The target is a bacterial four-helix bundle protein with the sequence: MKCENLDVWKRGCQLSVLVYKYFANCKDYSFKDQITRASLSIPSNIAEGLEKESDKEKARYIEHAQGSAAELHTQTLIGAQIGYIDQQTAEQWKDETTQLAKMLNTLKKHMKQ

The starting design is a 69-residue minibinder: MSEEEKELKEFAEEFEEEVEEFIEEMLELAENGGYSEEQALEFIKTIEKIAKIAAKIIDKELEELKKKN

Structure prediction before any mutation:
């Protein structure tokens, strides 16, 4: 239960570090800035939500984290299409953002009880 | 010490070690010119905030588990 919540943070942080490392030498600064910020927003919004007292506010921030996961998912697809992200990495990030989104949905349901 | 308590302490220790690694990796990326000092500090502050919140939640859960025993 609480460990389950913390696992989504850990995976969110790990993914963000991977994205930052991957794009360190990217010269498309606009794309780089957008995708790195989206990746960091996932664990950041989870942390904000879990710090809140009310379940309503917790759920709101978890929804923001879901939005960030969807944004990163989309930017991963675009990055692969335009050649910034190799296919294997894109598949890994697609799968991870999908799994994070599922874990966030489960977390949000616990907050409505 | 319960199994739940053991698992939670182990998670906390592993996560703390990983947070230190994340910070070191970002500092290295900034040193190599991948990101500005401002970008690196922003990342590090965010990771440290996440770690602080996680520690608070873990301590609270450990205290709850101790009350059961």
């Amino acid at each position: 239960m609480k460990c389950e919540n913390l696992d989504v943070w850990k995976r969110g942080c790990q993914l963000s570090v991977l994205v930052y490392k991957y794009f360190a030498n990217c010269k498309d600064y606009s794309f780089k800035d957008q995708i790195t910020r989206a990746s960091l927003s996932i664990p950041s919004n989870i942390a904000e939500g879990l710090e809140k007292e009310s379940d309503k506010e917790k759920a709101r921030y978890i929804e923001h984290a879901q939005g960030s996961a969807a944004e990163l998912h989309t930017q991963t697809l675009i990055g692969a299409q335009i050649g910034y992200i190799d296919q294997q990495t894109a598949e890994q990030w697609k799968d991870e953002t999908t799994q994070l989104a599922k874990m966030l949905n489960t977390l949000k349901k616990h907050m409505k009880q | 010490m319960s199994e739940e308590e053991k698992e939670l302490k182990e998670f906390a220790e592993e996560f703390e070690e990983e947070v230190e690694e994340f910070i070191e990796e970002m500092l290295e990326l900034a040193e190599n010119g991948g990101y500005s000092e401002e970008q690196a500090l922003e990342f590090i502050k965010t990771i440290e905030k996440i770690a602080k919140i996680a520690a608070k939640i873990i301590d609270k859960e450990l205290e709850e588990l101790k009350k059961k025993n």

The site is a largely helical surface. The binder's first helix runs along target L6, K10, C13, V17 and K21, its loop lies by target Y20, A24 and K32, and its second helix covers target W9, L40 and A47. All structures and effects on binding are computed rather than measured. Each mutant is compared with the current lead, initially the starting design.

## Mutant 1: M26->L

M26->L, in the first helix, gives a much poorer predicted binder. Methionine rests against target Y20, whereas leucine finds no lasting partner, and binder I53 and I57 lose target W9. The shorter, branched side chain probably cannot reach the ring as flexible methionine does.

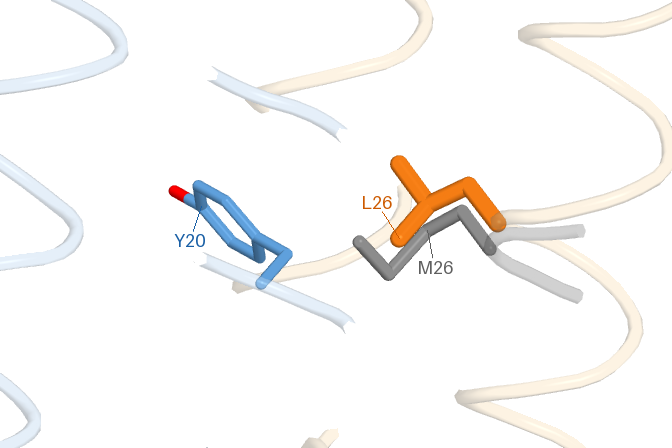
M26->L beside target Y20, with the old side chain in gray, the new one in orange and target residues in blue. In every panel, a dashed line is a polar contact in that particular model; the discussion ignores those that don't recur across predictions.

## Mutant 2: Y35->L, T46->S, A54->L

Together, Y35->L, T46->S and A54->L are expected to hurt severely. In the loop, tyrosine hydrogen-bonds to the backbone of target Y20 and nestles among Y20, A24, K32 and T36; leucine, lacking a hydroxyl, only grazes this patch. In the second helix, S46 keeps target L40, and L54 adds target L6 to its W9 contact. Losing the tyrosine is a plausible cause, though this mutant cannot separate the three.

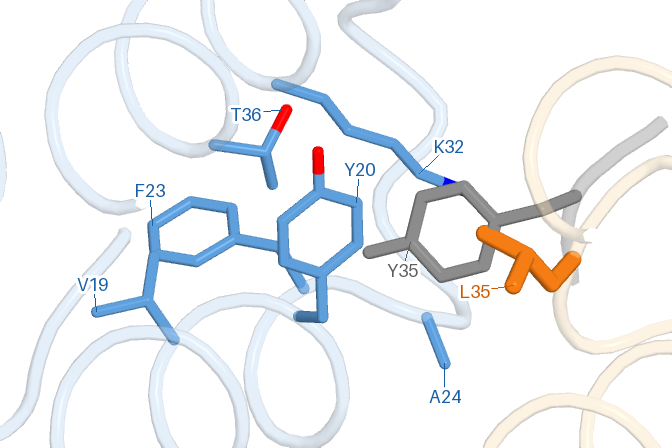
Y35->L among target Y20, A24, K32 and T36.

## Mutant 3: L29->E

The first-helix mutation L29->E makes a poorer predicted binder. Leucine lies against target Y20 and K21, while glutamate merely brushes K21 and A24 and forms no salt bridge. Nonpolar surface seems more useful here than a charge opposite the lysine.

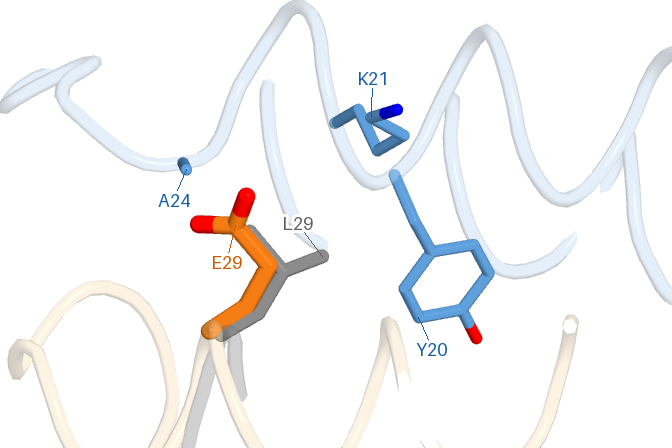
L29->E near target Y20, K21 and A24.

## Mutant 4: G34->T

G34->T is expected to hurt badly. The loop glycine's backbone hydrogen bond to target K32 gives way to a contact with target A24, and neighboring binder Y35 loses target T36. The loop may need a backbone shape that glycine adopts easily and β-branched threonine resists.

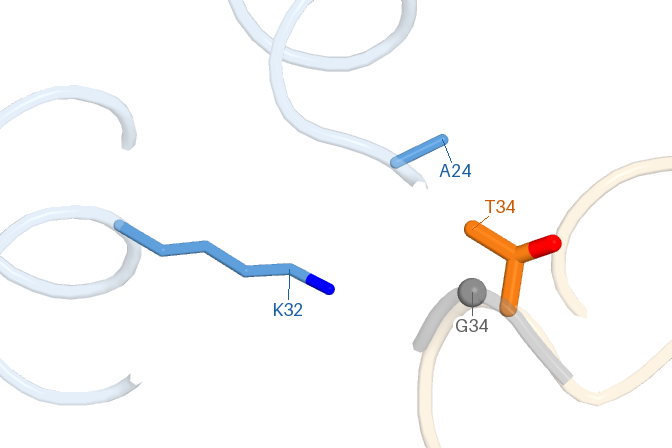
G34->T with target A24 and K32.

## Mutant 5: E18->D, E42->Q, F43->V

Combining E18->D, E42->Q and F43->V yields a far poorer predicted binder, and the pose shifts. The shorter D18 keeps the salt bridge to target K10 but loses the hydrogen bond to target Q14. Neutral Q42 still touches target R37, without the salt bridge, and the smaller V43 retains target Y20 but not L40. Any of these losses could contribute.

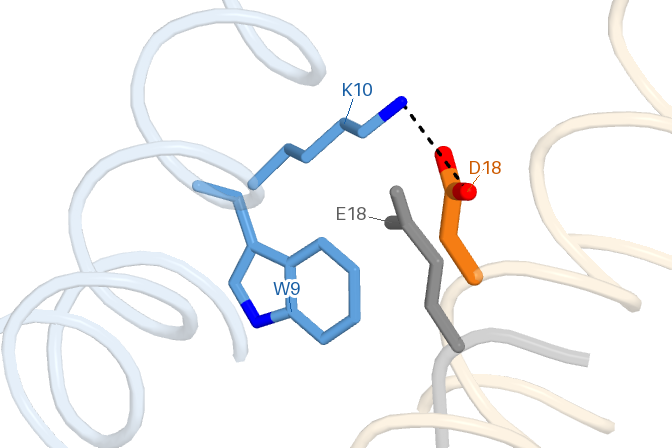
E18->D near target W9 and K10, with the old binder laid onto the new pose.

## Mutant 6: F15->Q, F22->T, I50->Q

With F15->Q, F22->T and I50->Q, the design is a better predicted binder and becomes the current lead. In the first helix, Q15 trades target C13 for W9 while keeping K10, and T22 retains only target V17. In the second, Q50 gives up target C13 and P43 but hydrogen-bonds to W9 and S44. An amide may suit the indole NH and serine hydroxyl better than isoleucine does, although the gain belongs to the three mutations jointly.

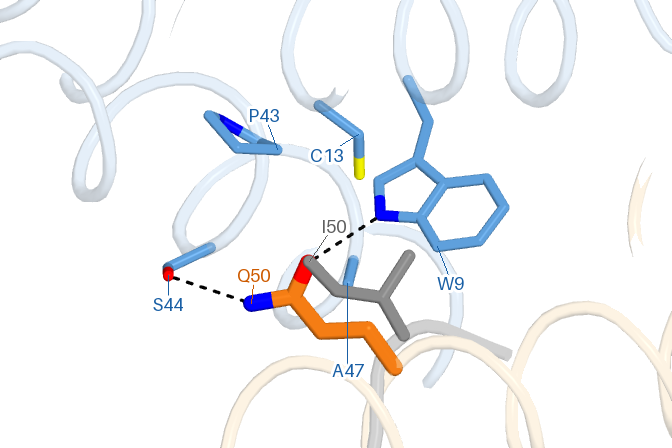
I50->Q among target W9, C13, P43, S44 and A47.

## Mutant 7: M26->L

On the new lead, M26->L is again expected to hurt greatly. The contact with target Y20 disappears as before, and binder Q50 fits less snugly against target S44. The same result in two backgrounds supports a need for methionine's reach.

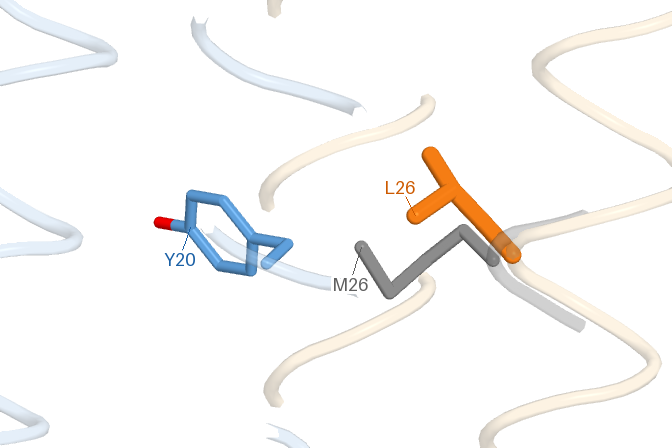
M26->L next to target Y20.

## Mutant 8: E18->N, F43->S, Q50->L

The mutant carrying E18->N, F43->S and Q50->L is a much poorer predicted binder. It cannot be placed reliably on the target, so its contacts are unknown. The mutations remove the charge that pairs with target K10, the ring that covers target Y20 and L40, and the amide that bonds to target W9 and S44.

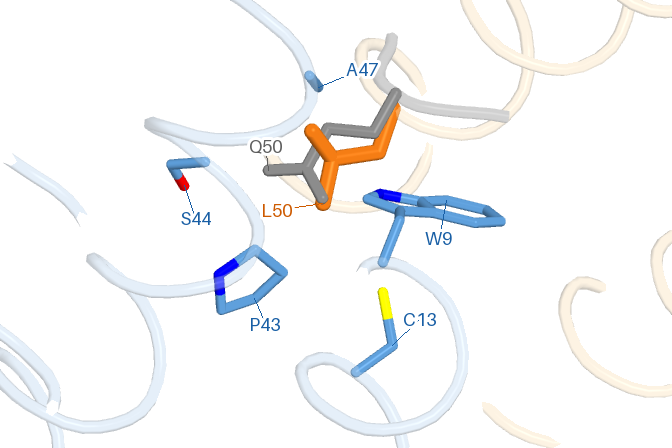
Q50->L with target W9, C13, P43, S44 and A47.

## Mutant 9: L8->S, A54->G, E61->Y

L8->S, A54->G and E61->Y are jointly expected to hurt considerably. Position 8 loses a faint contact with target C3, and neither residue at 61 engages the target steadily. Glycine at 54 removes the methyl group that meets target W9 and may also loosen the second helix, but its share of the loss is unresolved.

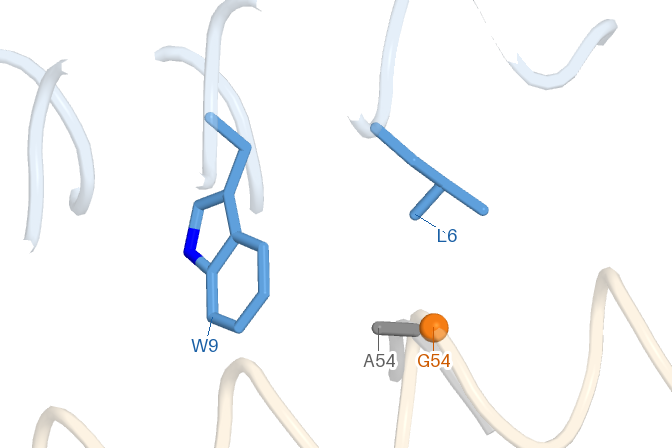
A54->G near target L6 and W9.

## Mutant 10: Q15->W

Q15->W produces a far poorer predicted binder. Tryptophan keeps target W9 and K10 and adds C13, while binder Q50 loses its close fit to target S44. The bulky ring may crowd the area around W9, so that extra contact brings no benefit.

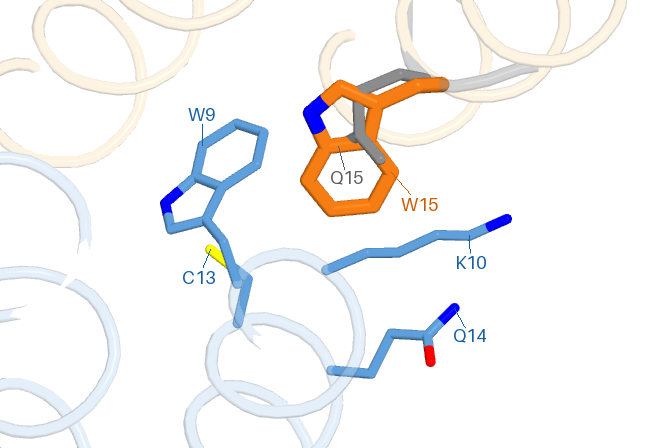
Q15->W beside target W9, K10, C13 and Q14.

## Mutant 11: Q15->N

Predicted binding is about the same with Q15->N, and the lead keeps glutamine. The shorter amide still meets target W9 but no longer K10, so that contact appears dispensable.

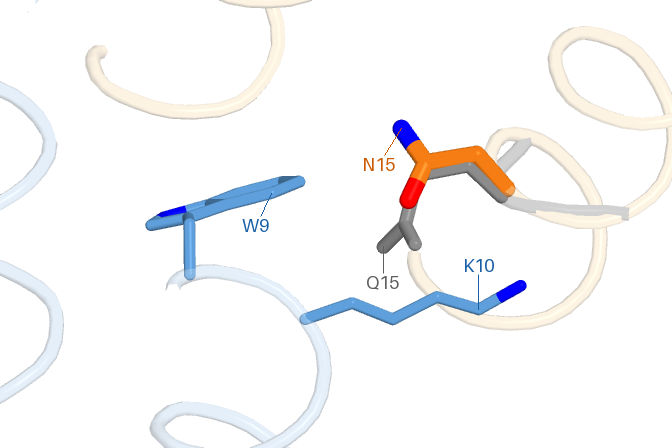
Q15->N beside target W9 and K10.

## Mutant 12: T46->S

T46->S alone is expected to help, and this mutant becomes the current lead. Threonine sits against target L40, whereas serine only skims L40 and S44. Binder K49 regains a salt bridge to target E48, and binder Q50 gains target P43 while losing its hydrogen bond to S44. Removing a methyl group may let the helix settle differently, though the contacts give no clear explanation.

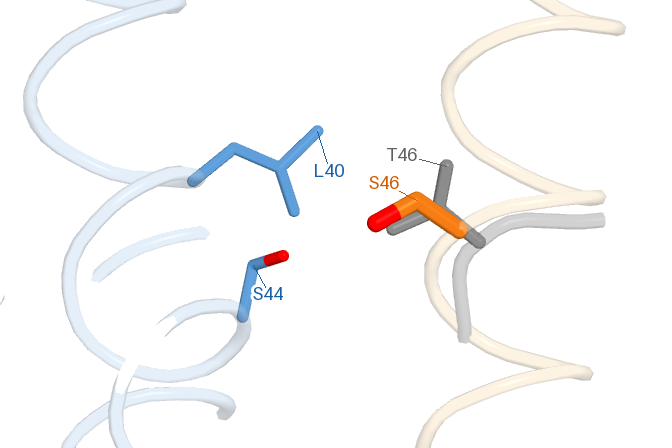
T46->S near target L40 and S44.

## Mutant 13: K56->R

K56->R is neither a better nor a poorer predicted binder and is not kept. Lysine has no stable partner, while arginine forms a salt bridge with target E51. An ion pair at the interface edge probably gains little over contact with water.

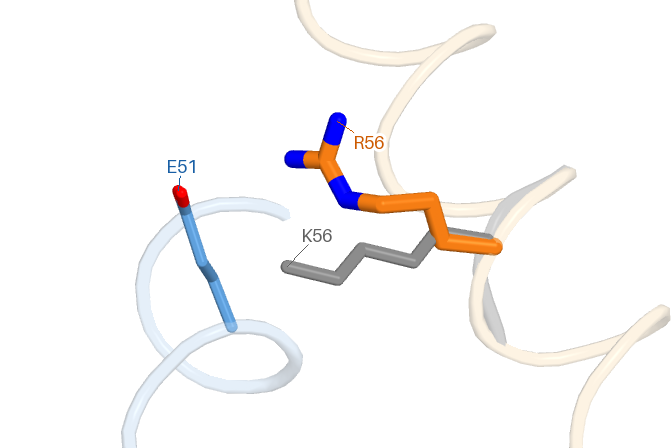
K56->R with target E51.

## Mutant 14: E42->D

Little change in binding is expected from E42->D, so the lead stands. Glutamate by now makes only a glancing contact with target R37, and the shorter aspartate gives it up at no evident cost.

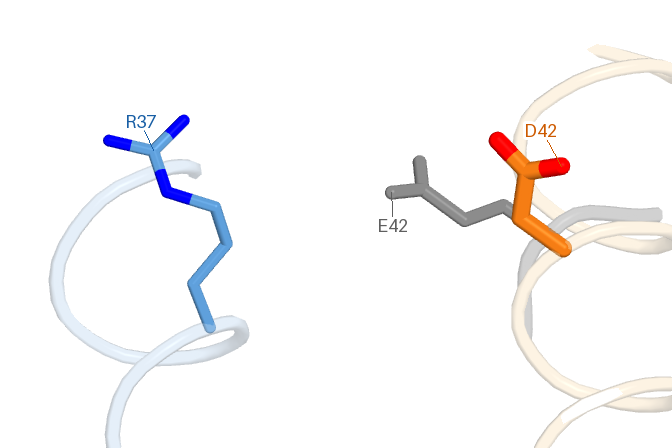
E42->D with target R37.

## Mutant 15: A54->L

By itself, A54->L leaves predicted binding essentially unchanged and is not adopted. Leucine extends alanine's contact with target W9 to target L6, A47 and L50, so there is room for it, but no reward. With T46->S also tolerated, Y35->L becomes the likeliest cause of the loss in mutant 2, although the background differs.

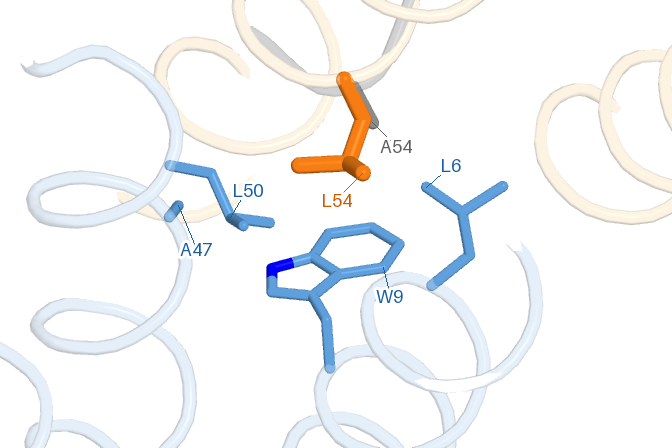
A54->L among target L6, W9, A47 and L50.

## Mutant 16: E38->R

The charge reversal E38->R is expected neither to help nor to hurt, and the lead is unchanged. Neither side chain at this second-helix position holds a contact with the target.

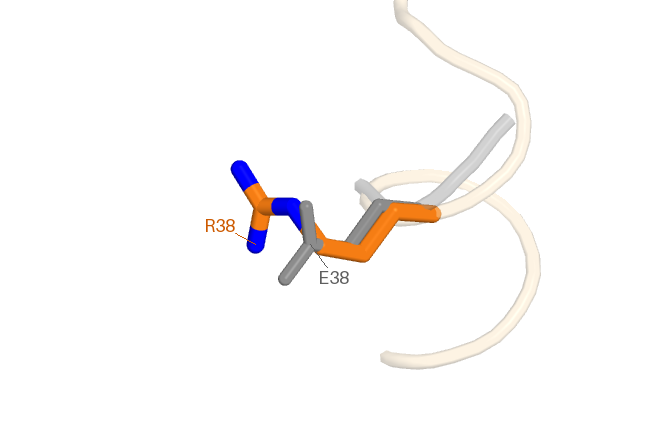
E38->R, with no target residue close enough to be drawn.

## Mutant 17: Q50->R

Q50->R makes the design a much poorer predicted binder. Arginine keeps the contacts with target W9, P43, S44 and A47 and hydrogen-bonds to S44 and the L40 backbone, but loses the bond to W9. Its long, charged side chain is probably costly to bury in this largely nonpolar pocket.

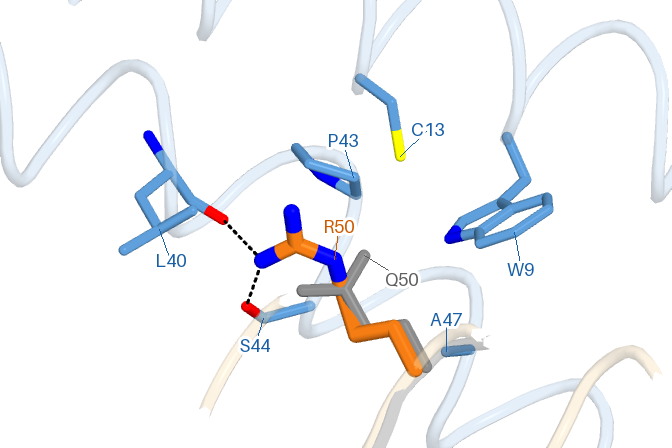
Q50->R among target W9, L40, P43, S44 and A47.

## Mutant 18: I53->V

With I53->V, predicted binding holds roughly level, and isoleucine stays. The smaller valine lets go of target A47 but still meets target E51, suggesting some latitude in size here.

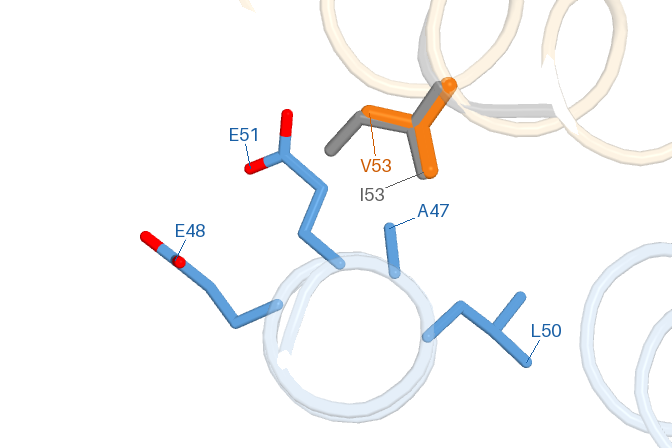
I53->V near target A47 and E51.

## Mutant 19: K49->H

K49->H gives a comparable predicted binder and is not carried forward. A hydrogen bond to target E48 replaces the salt bridge, so a full positive charge seems unnecessary.

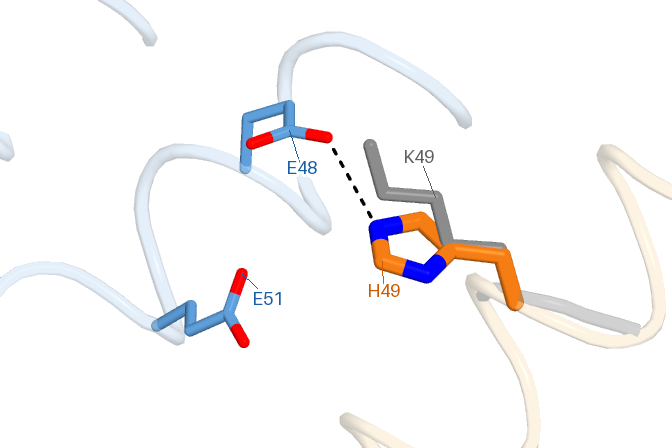
K49->H near target E48 and E51.

## The final design

The best design overall is mutant 12, which carries F15->Q, F22->T, T46->S and I50->Q. It is a far better predicted binder than the starting design, and its interface is modelled with confidence.

Final sequence: MSEEEKELKEFAEEQEEEVEETIEEMLELAENGGYSEEQALEFIKSIEKQAKIAAKIIDKELEELKKKN

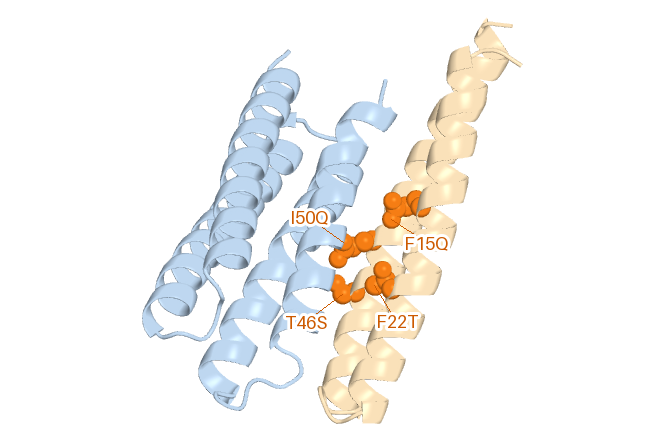
The final complex, with the target in pale blue, the binder in pale orange and the side chains that differ from the start as orange spheres.

The predictions favor a close fit around target Y20: flexible methionine at binder position 26, nonpolar leucine at 29, and a loop with glycine at 34 and probably tyrosine at 35, each hydrogen-bonding to the target. Binder F43, over target Y20 and L40, and binder E18, paired with target K10 and Q14, also look worth keeping, though they were changed only in combination.

Around target W9, the predictions favor modest, neutral polar side chains: glutamine at binder position 50 and glutamine or asparagine at 15, accompanied by threonine at 22 and serine at 46. Binder positions 53 and 54 accept aliphatic residues of differing size, and the changes to peripheral charged residues at 38, 42, 49 and 56 matter little. The substitutions to avoid are leucine at 26, glutamate at 29, threonine at 34, tryptophan at 15 and arginine at 50, the last two despite the contacts they add.